# Mutating a minibinder against trafficking protein particle complex subunit 2-like protein

The target is trafficking protein particle complex subunit 2-like protein, from Plasmodiophoridae.

Target sequence: MAGEETVIACLAVLGNQPTHNPLFVRVFGERDALQFHYFVHCAVDIIEEKVQSSRGVSPAPFDKYLGYLCPIDEYKVYGYMTVSDIKFIVVVQDVFVRDSDMKGLFRWLHNLYVDTLMNPFAEPGKPITSRRFCGEVDKVIGSHENILRTRIDNASSP

Starting binder sequence: SIEKAKEYLEKFFKALEELKKTGILIAKDPDGDEVFRLEKSDPNFDERLEKAIKARLQFVADELLQ

Co-folded model of the target and the binder:
């Protein structure tokens, strides 16, 4: 692998049932955007299956953080679902990732989503085209990305 | 939070009052792109208005009051 690639490969926001339409997809680094759009489409079914399995066992408090969903090629897919059935997907390199750091990333993305929708003229469930939202998402490289990298460095230290 | 919910609902109901007065509601995002349109002349006006109200109230319940 030439050069430094980000640990975070893709961030995505998906609409609720029944369409699960992509509301936002951002692919980072020198990665094939079409490939990651495909990965995101595949992840939706996995999220739905995991959610059904969890709820079918017993009625328990809903946990928005779904955690690690599956591997895809050399990546790991993590999921998160809001009360309103909006889904967040994060695809990362196959490296050590603390759940607490991933939860922080999802909560940050969830808060950004809510702040974007504070304009009541924006219809929930429609694609997010706001330049402000897109710009804030790009800042993940200077924040949560660094946290994830720190854990990898510390985990490999003697 | 209750404050975010109040702010949201105030903006939304103000927009509904304009719709009653002018017969049209057009909403744009901060970039100037149209993100919502509803006109009294729309053949599906009642259904679309009801859906718009439900969606915003659901957003408040699910995301702002949590």
């Amino acid at each position: 692998m030439a050069g430094e690639e980000t640990v975070i490969a893709c961030l995505a926001v998906l609409g609720n049932q029944p369409t699960h339409n992509p509301l936002f997809v951002r692919v980072f680094g020198e990665r094939d955007a079409l490939q990651f759009h495909y990965f995101v489409h595949c992840a939706v079914d996995i999220i739905e299956e995991k959610v059904q399995s969890s709820r079918g066992v017993s009625p328990a408090p809903f946990d928005k953080y779904l955690g690690y969903l599956c591997p895809i090629d050399e990546y790991k897919v993590y999921g998160y679902m809001t009360v309103s059935d909006i889904k967040f997907i994060v695809v990362v390199q196959d490296v050590f990732v603390r759940d607490s750091d991933m939860k922080g990333l999802f909560r940050w993305l969830h808060n950004l989503y809510v702040d974007t929708l504070m304009n009541p003229f924006a219809e929930p469930g429609k694609p997010i085209t706001s330049r402000r939202f897109c710009g804030e998402v790009d800042k993940v490289i200077g924040s949560h990305e660094n946290i994830l990298r720190t854990r990898i460095d510390n985990a490999s230290s003697p | 939070s209750i404050e975010k919910a109040k702010e949201y609902l105030e903006k939304f109901f103000k927009a509904l009052e304009e719709l009653k007065k002018t017969g049209i509601l057009i909403a744009k995002d901060p970039d100037g792109d149209e993100v919502f349109r509803l006109e009294k002349s729309d053949p599906n006006f009642d259904e679309r208005l009801e859906k718009a109200i439900k969606a915003r109230l659901q957003f408040v319940a699910d995301e702002l009051l949590q």

All structures and outcomes described here are computed predictions that no measurement has verified.

## V35->E + D62->E + E63->D

The first mutant puts a charge on the binder's second strand and swaps two acidic residues in its second helix. The starting design has no reliable placement on the target, so the old contacts are unknown.

The combination is computed to be unfavorable. This mutant cannot be placed either, leaving no structural explanation. The starting design remains the parent, the best design so far and the basis for the next mutant.

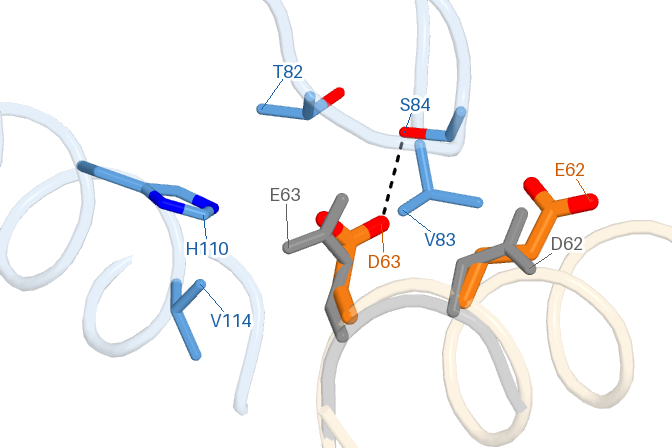
Binder mutations E63->D and D62->E near target V83, S84 and H110, with old side chains gray, new ones orange and target residues blue. Only one of the repeated predictions is pictured each time, with dashes for its possible hydrogen bonds; the description keeps to bonds found in a majority of the models.

## K4->R + E7->D + L64->Y

Two charge-preserving mutations in the first helix accompany a larger, aromatic side chain in the second. Again, the old residues have no known partners.

Predicted affinity is lower, and the parent stays. The binding geometry is still too uncertain to suggest why.

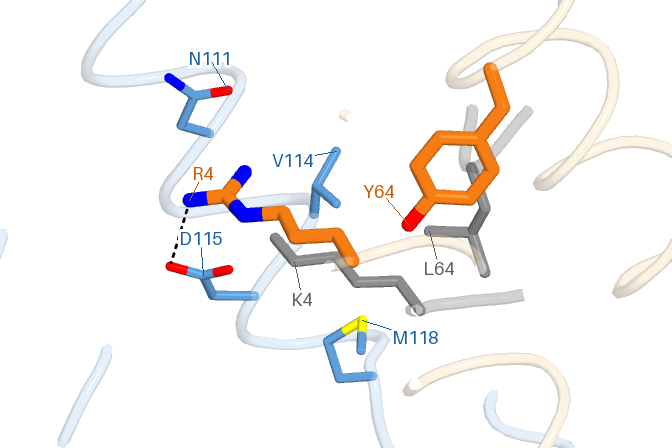
K4->R and L64->Y beside target N111, V114, D115 and M118.

## A15->Y + R56->A + E63->D

Still working from the unplaced starting design, this mutant adds a ring to the first helix, while removing an arginine and shortening an acid in the second.

It is expected to be a stronger binder and becomes the parent. A defined interface now appears: binder Y15 rests against target P120 and F121, and binder D63 hydrogen bonds to target S84. Binder A56 makes no consistent contact. Tyrosine plausibly covers the two target rings better than alanine can, and losing the arginine may make room, but no single mutation can take the credit.

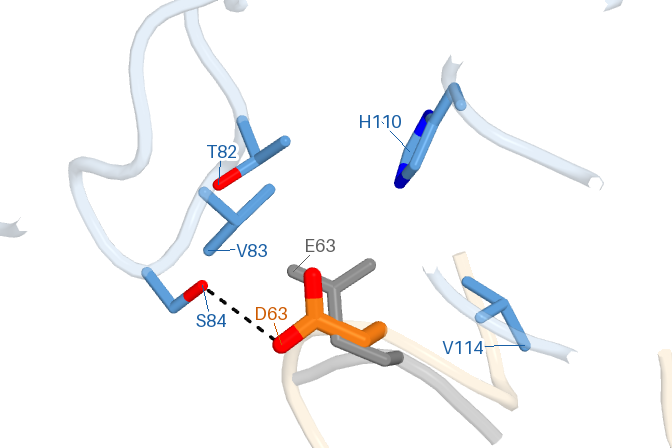
E63->D with target T82, V83, S84, H110 and V114.

## K4->R

In the binder's first helix, K4 forms a salt bridge with target D115 and lies against target M118.

With arginine, predicted affinity is essentially unchanged, so the parent keeps lysine. Both contacts persist, probably because either side chain offers a positive charge on a long, flexible stem.

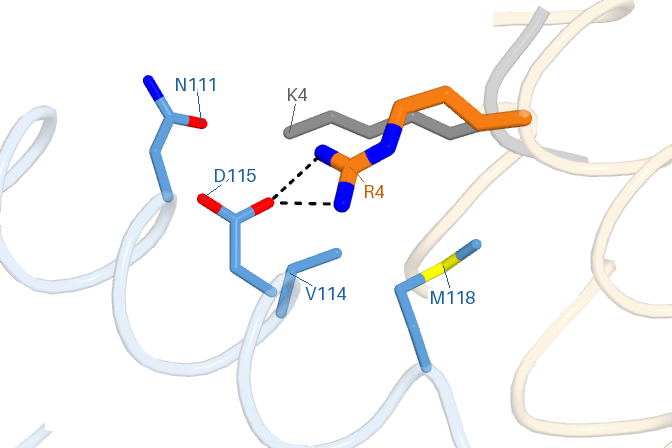
K4->R next to target D115 and M118.

## K11->R + F59->L + D63->A

Binder K11, in the first helix, hydrogen bonds to the backbone of target M118 and touches target P120. In the second helix, F59 contacts target V114 and L117, while D63 bonds to target S84.

The mutant is inferior by the score and is dropped. It no longer has a dependable position on the target. Leucine may fill the hydrophobic patch less well, and alanine cannot make aspartate's side-chain hydrogen bond; either loss could matter.

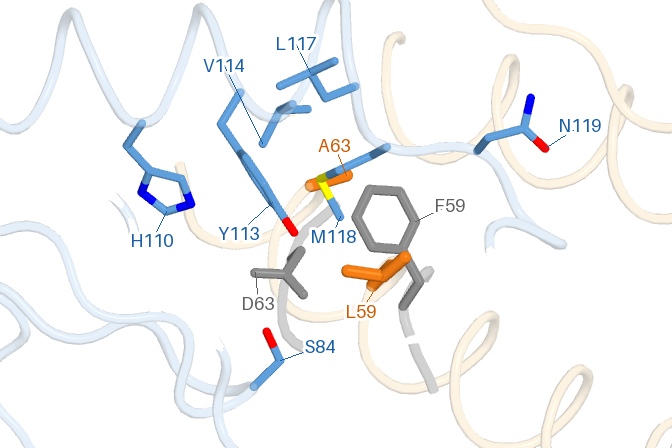
F59->L and D63->A facing target S84, V114 and L117.

## A52->F + F59->V

Both mutations fall in the binder's second helix, where A52 touches target F121 and F59 meets target V114 and L117.

Predicted affinity is far lower, and neither is kept. The binding geometry becomes uncertain. A ring at binder position 52 might crowd target F121, while a short, branched valine at 59 offers less reach and suits a helix poorly.

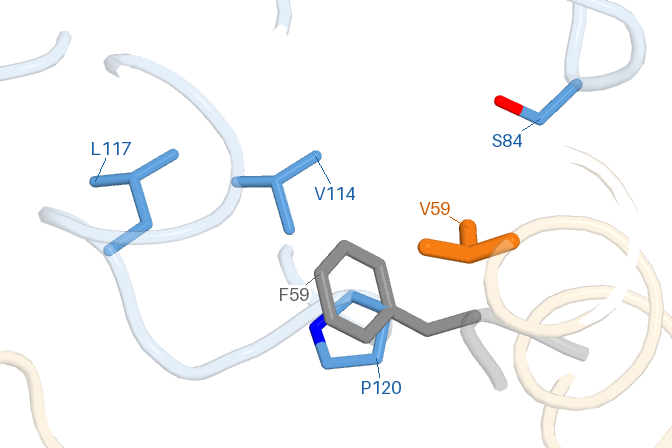
F59->V near target V114, L117 and P120.

## E7->I + L9->G

In the binder's first helix, E7 leans on target M118, whereas L9 has no lasting contact with the target.

The pair is computed to be roughly neutral, and the parent stands. Binder I7 still touches target M118, and binder G9 stays out of the interface. Isoleucine suits a methionine neighbor and glycine tends to loosen helices, so the effects could cancel, or both could be small.

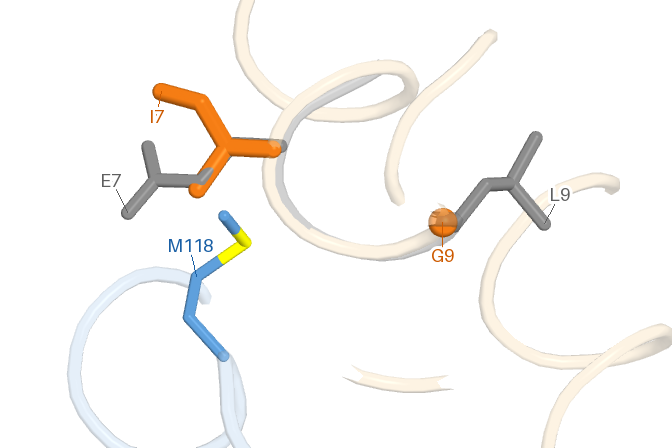
E7->I and L9->G, shown with target M118.

## D62->L

Near the end of the binder's second helix, D62 sits against target V83 and S84 without forming a salt bridge.

Leucine is expected to enhance affinity and is carried forward. It touches target S84 and gains no new partner, so the contacts alone do not explain the gain. A likely reason is that leucine is easier to shield from water than a charged aspartate, and it also favors a helix.

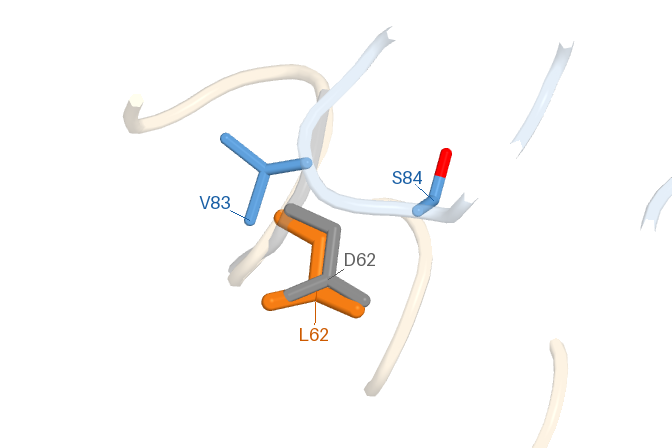
D62->L alongside target V83 and S84.

## L9->G + V35->I

The glycine mutation returns at binder L9, outside the interface. Its companion enlarges V35, a second-strand residue that touches target A122.

This mutant is superior by the score, and both mutations join the parent. Binder I35 reaches target N119 as well as A122. Elsewhere, binder Y15 gains contact with target N119, and binder L16 loses contact with target F121. Isoleucine's extra carbon may improve the fit against this target loop, though its effect is not isolated from glycine's.

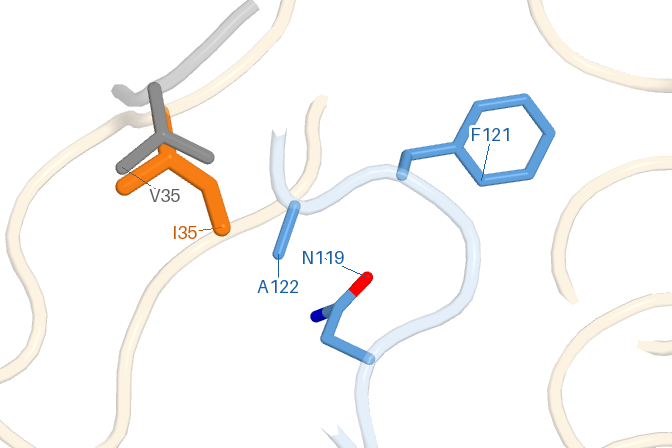
V35->I by target N119, F121 and A122.

## A55->R

Binder A55 lies in the second helix and makes no regular contact with the target.

Predicted affinity is higher with arginine, which is retained. The new side chain lies along target E123 and P124, although binder Y15 gives up its contact with target P120. Greater reach is the likely benefit. The negative charge of target E123 may also help, but no salt bridge is seen.

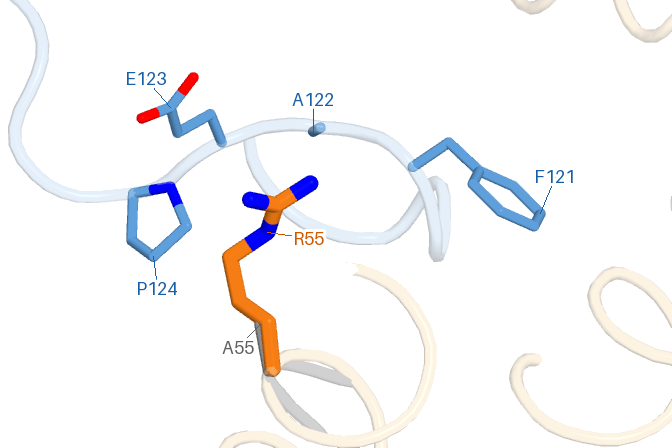
A55->R with target F121, A122, E123 and P124.

## Y15->F + L62->Y + D63->H

Binder Y15 now hydrogen bonds to target N119 and presses against both it and target F121. Binder L62 touches target V83 and S84, and binder D63 bonds to that same serine.

The mutant is expected to be a much weaker binder and is discarded. Its placement is unreliable, so any explanation is tentative. Phenylalanine lacks tyrosine's hydroxyl, histidine may not reproduce aspartate's bond, and two adjacent rings could crowd the end of the helix.

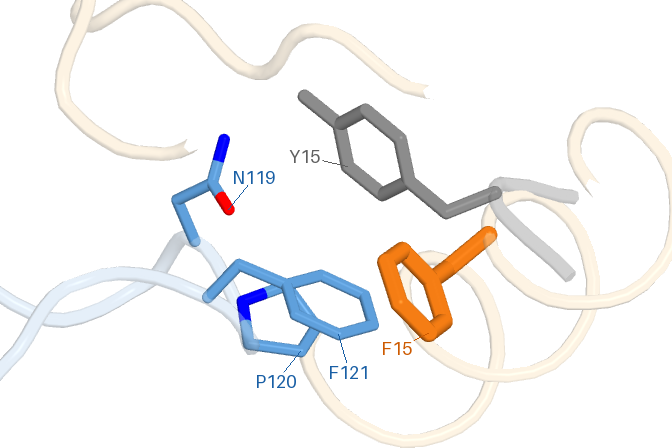
Y15->F overlaid on the parent's pose, near target N119, P120 and F121.

## K11->R + Q66->N

Binder K11 bonds to the backbone of target M118 and touches target P120. At the binder's tail, Q66 makes a backbone hydrogen bond to target K64 and contacts target V83.

The score is about level with the parent's, so neither mutation is adopted. All of these contacts survive. Arginine can donate a hydrogen bond as lysine does, and a bond made by the backbone probably depends little on side-chain length.

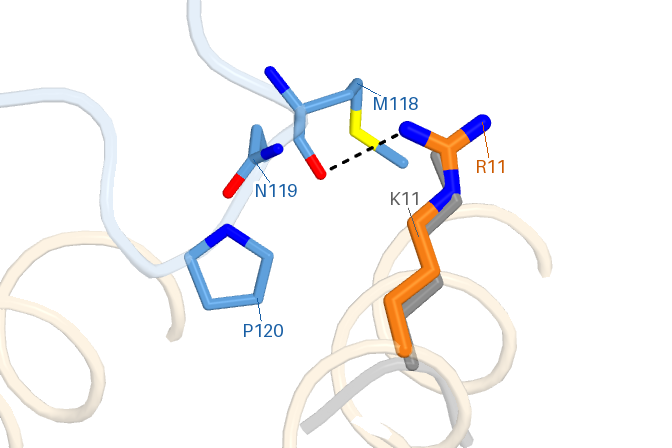
K11->R beside target M118, N119 and P120.

## Y8->R + A56->N

In the binder's first helix, Y8 covers target M118 and P120. From the second helix, A56 only grazes that proline.

The pair is computed to be strongly unfavorable, and the parent is unchanged. Binder R8 bonds to the backbone of target L117, and binder R8, N56 and Y15 all touch target P120. However, target M118 loses its packing with binder positions 8 and 64, along with its hydrogen bond from binder K11. The new contacts probably cannot repay uncovering the methionine and bringing polar groups into a nonpolar area.

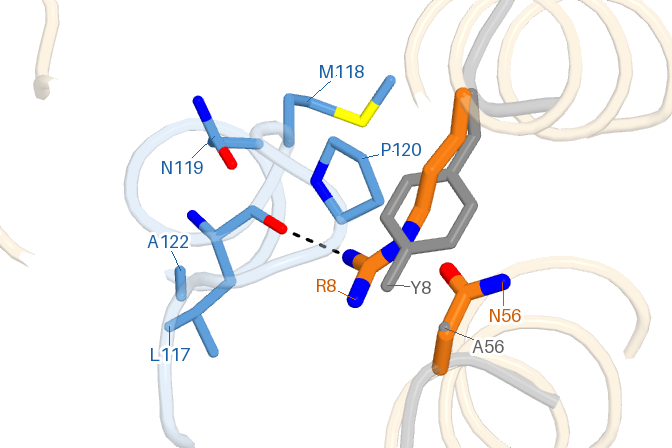
Y8->R and A56->N around target L117, M118 and P120.

## A27->V + R55->N + D63->E

On the binder's first strand, A27 lightly brushes target N119 and F121. Binder R55 lies along target E123 and P124, and binder D63 bonds to target S84.

Together these mutations are expected to reduce affinity, and none is kept. Binder V27 meets target F121, and binder E63 bonds to target S84 and H110, but binder N55 reaches only target P124. Target N119 also loses its contacts with binder Y15 and its hydrogen bond to the backbone of binder K28. Valine's bulk may push the strand away from the target loop, though the shorter side chain at 55 could also contribute.

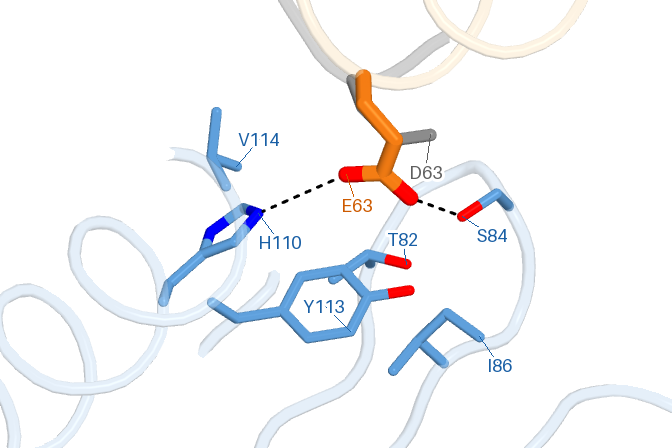
D63->E among target S84, H110, Y113 and V114.

## E7->I + P30->D

Isoleucine is tried again at binder E7, which touches target M118. This time it comes with a mutation at P30, a binder loop residue with no stable target partner.

The combination is computed to be favorable and becomes the parent. Binder I7 keeps the methionine contact, and binder D30 makes none of its own, so the contacts leave the gain unexplained. A better hydrophobic match or a change in the loop's flexibility or charge could be responsible.

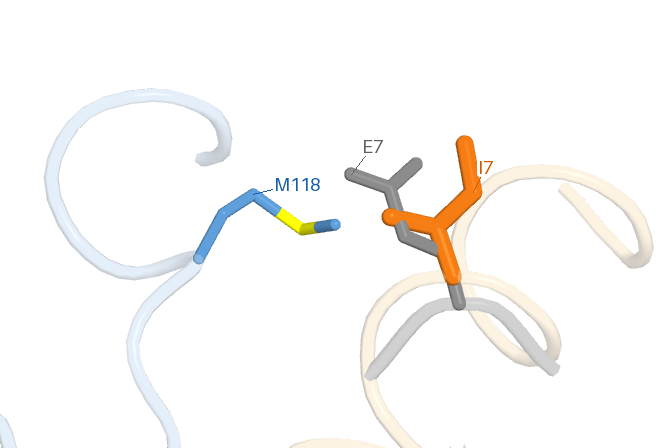
E7->I next to target M118.

## K4->R + K11->R + N44->D

Binder K4 pairs with target D115 and touches target M118, while binder K11 bonds to that methionine's backbone and meets target P120. N44 sits in a binder loop outside the interface.

Predicted affinity is about the same, and the parent stays. Both arginines preserve the lysines' contacts, and binder R4 adds a hydrogen bond to target N111 and packing against target V114. Binder D44 finds no partner. The added contacts may be worth little because holding a flexible side chain still has a cost.

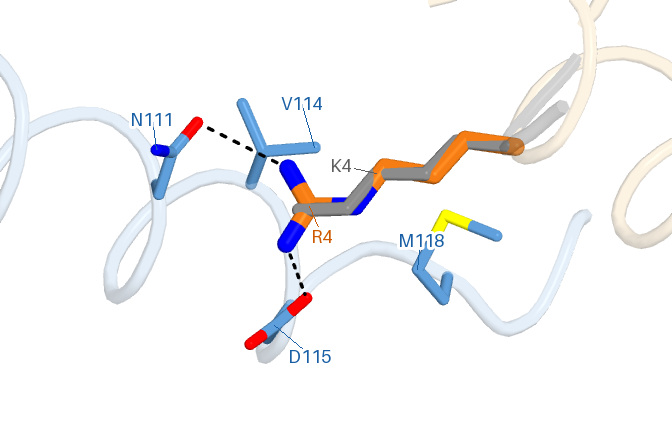
K4->R with target N111, V114, D115 and M118.

## The resulting design

The best design carries E7->I + L9->G + A15->Y + P30->D + V35->I + A55->R + R56->A + D62->L + E63->D. It is far superior to the start by the score, and its interface is predicted with confidence.

Final binder sequence: SIEKAKIYGEKFFKYLEELKKTGILIAKDDDGDEIFRLEKSDPNFDERLEKAIKRALQFVALDLLQ

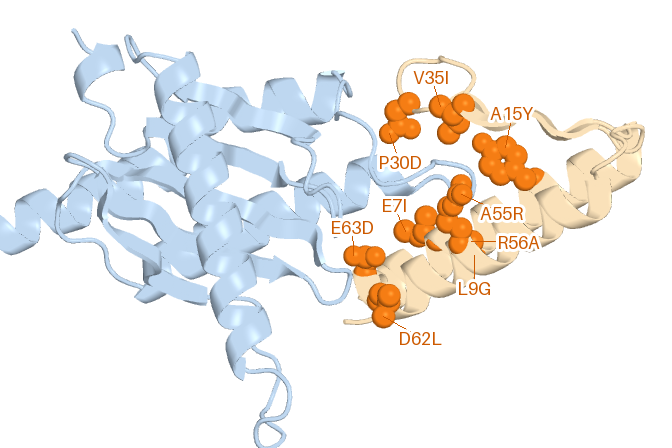
The whole final complex, with the target pale blue, the binder pale orange and side chains that differ from the start as orange spheres.

## What this target wants from a binder

The predictions favor nonpolar cover for the target stretch from L117 to A122. Binder I7, Y8 and L64 surround target M118, and binder F59 meets target L117. The aromatic binder residues Y8, F12 and Y15 share target P120 and F121, with binder L25, A27, F36 and A52 also enclosing the phenylalanine.

Polar contacts frame this patch. Lysine or arginine serves about equally at binder positions 4 and 11, engaging target D115 and the backbone of target M118, respectively. Binder Y15 and the backbone of binder K28 bond to target N119, with binder I35 packed alongside, and binder D31 forms a salt bridge with target R131. Aspartate at binder position 63 supplies a hydrogen bond to target S84. The clearest preferences, each from a single mutation, are for a long arginine at binder position 55, reaching target E123 and P124, and for leucine over aspartate at 62, beside target V83 and S84.

What to avoid is less certain, because every unfavorable mutant combines mutations. The predictions disfavor combinations that shrink binder F59, replace binder Y8 with arginine, remove the hydroxyl of binder Y15, replace binder D63, or enlarge the alanines at binder positions 27, 52 and 56. Overall, they favor preserving the contacts around target M118 and N119 over trading them for new ones nearby.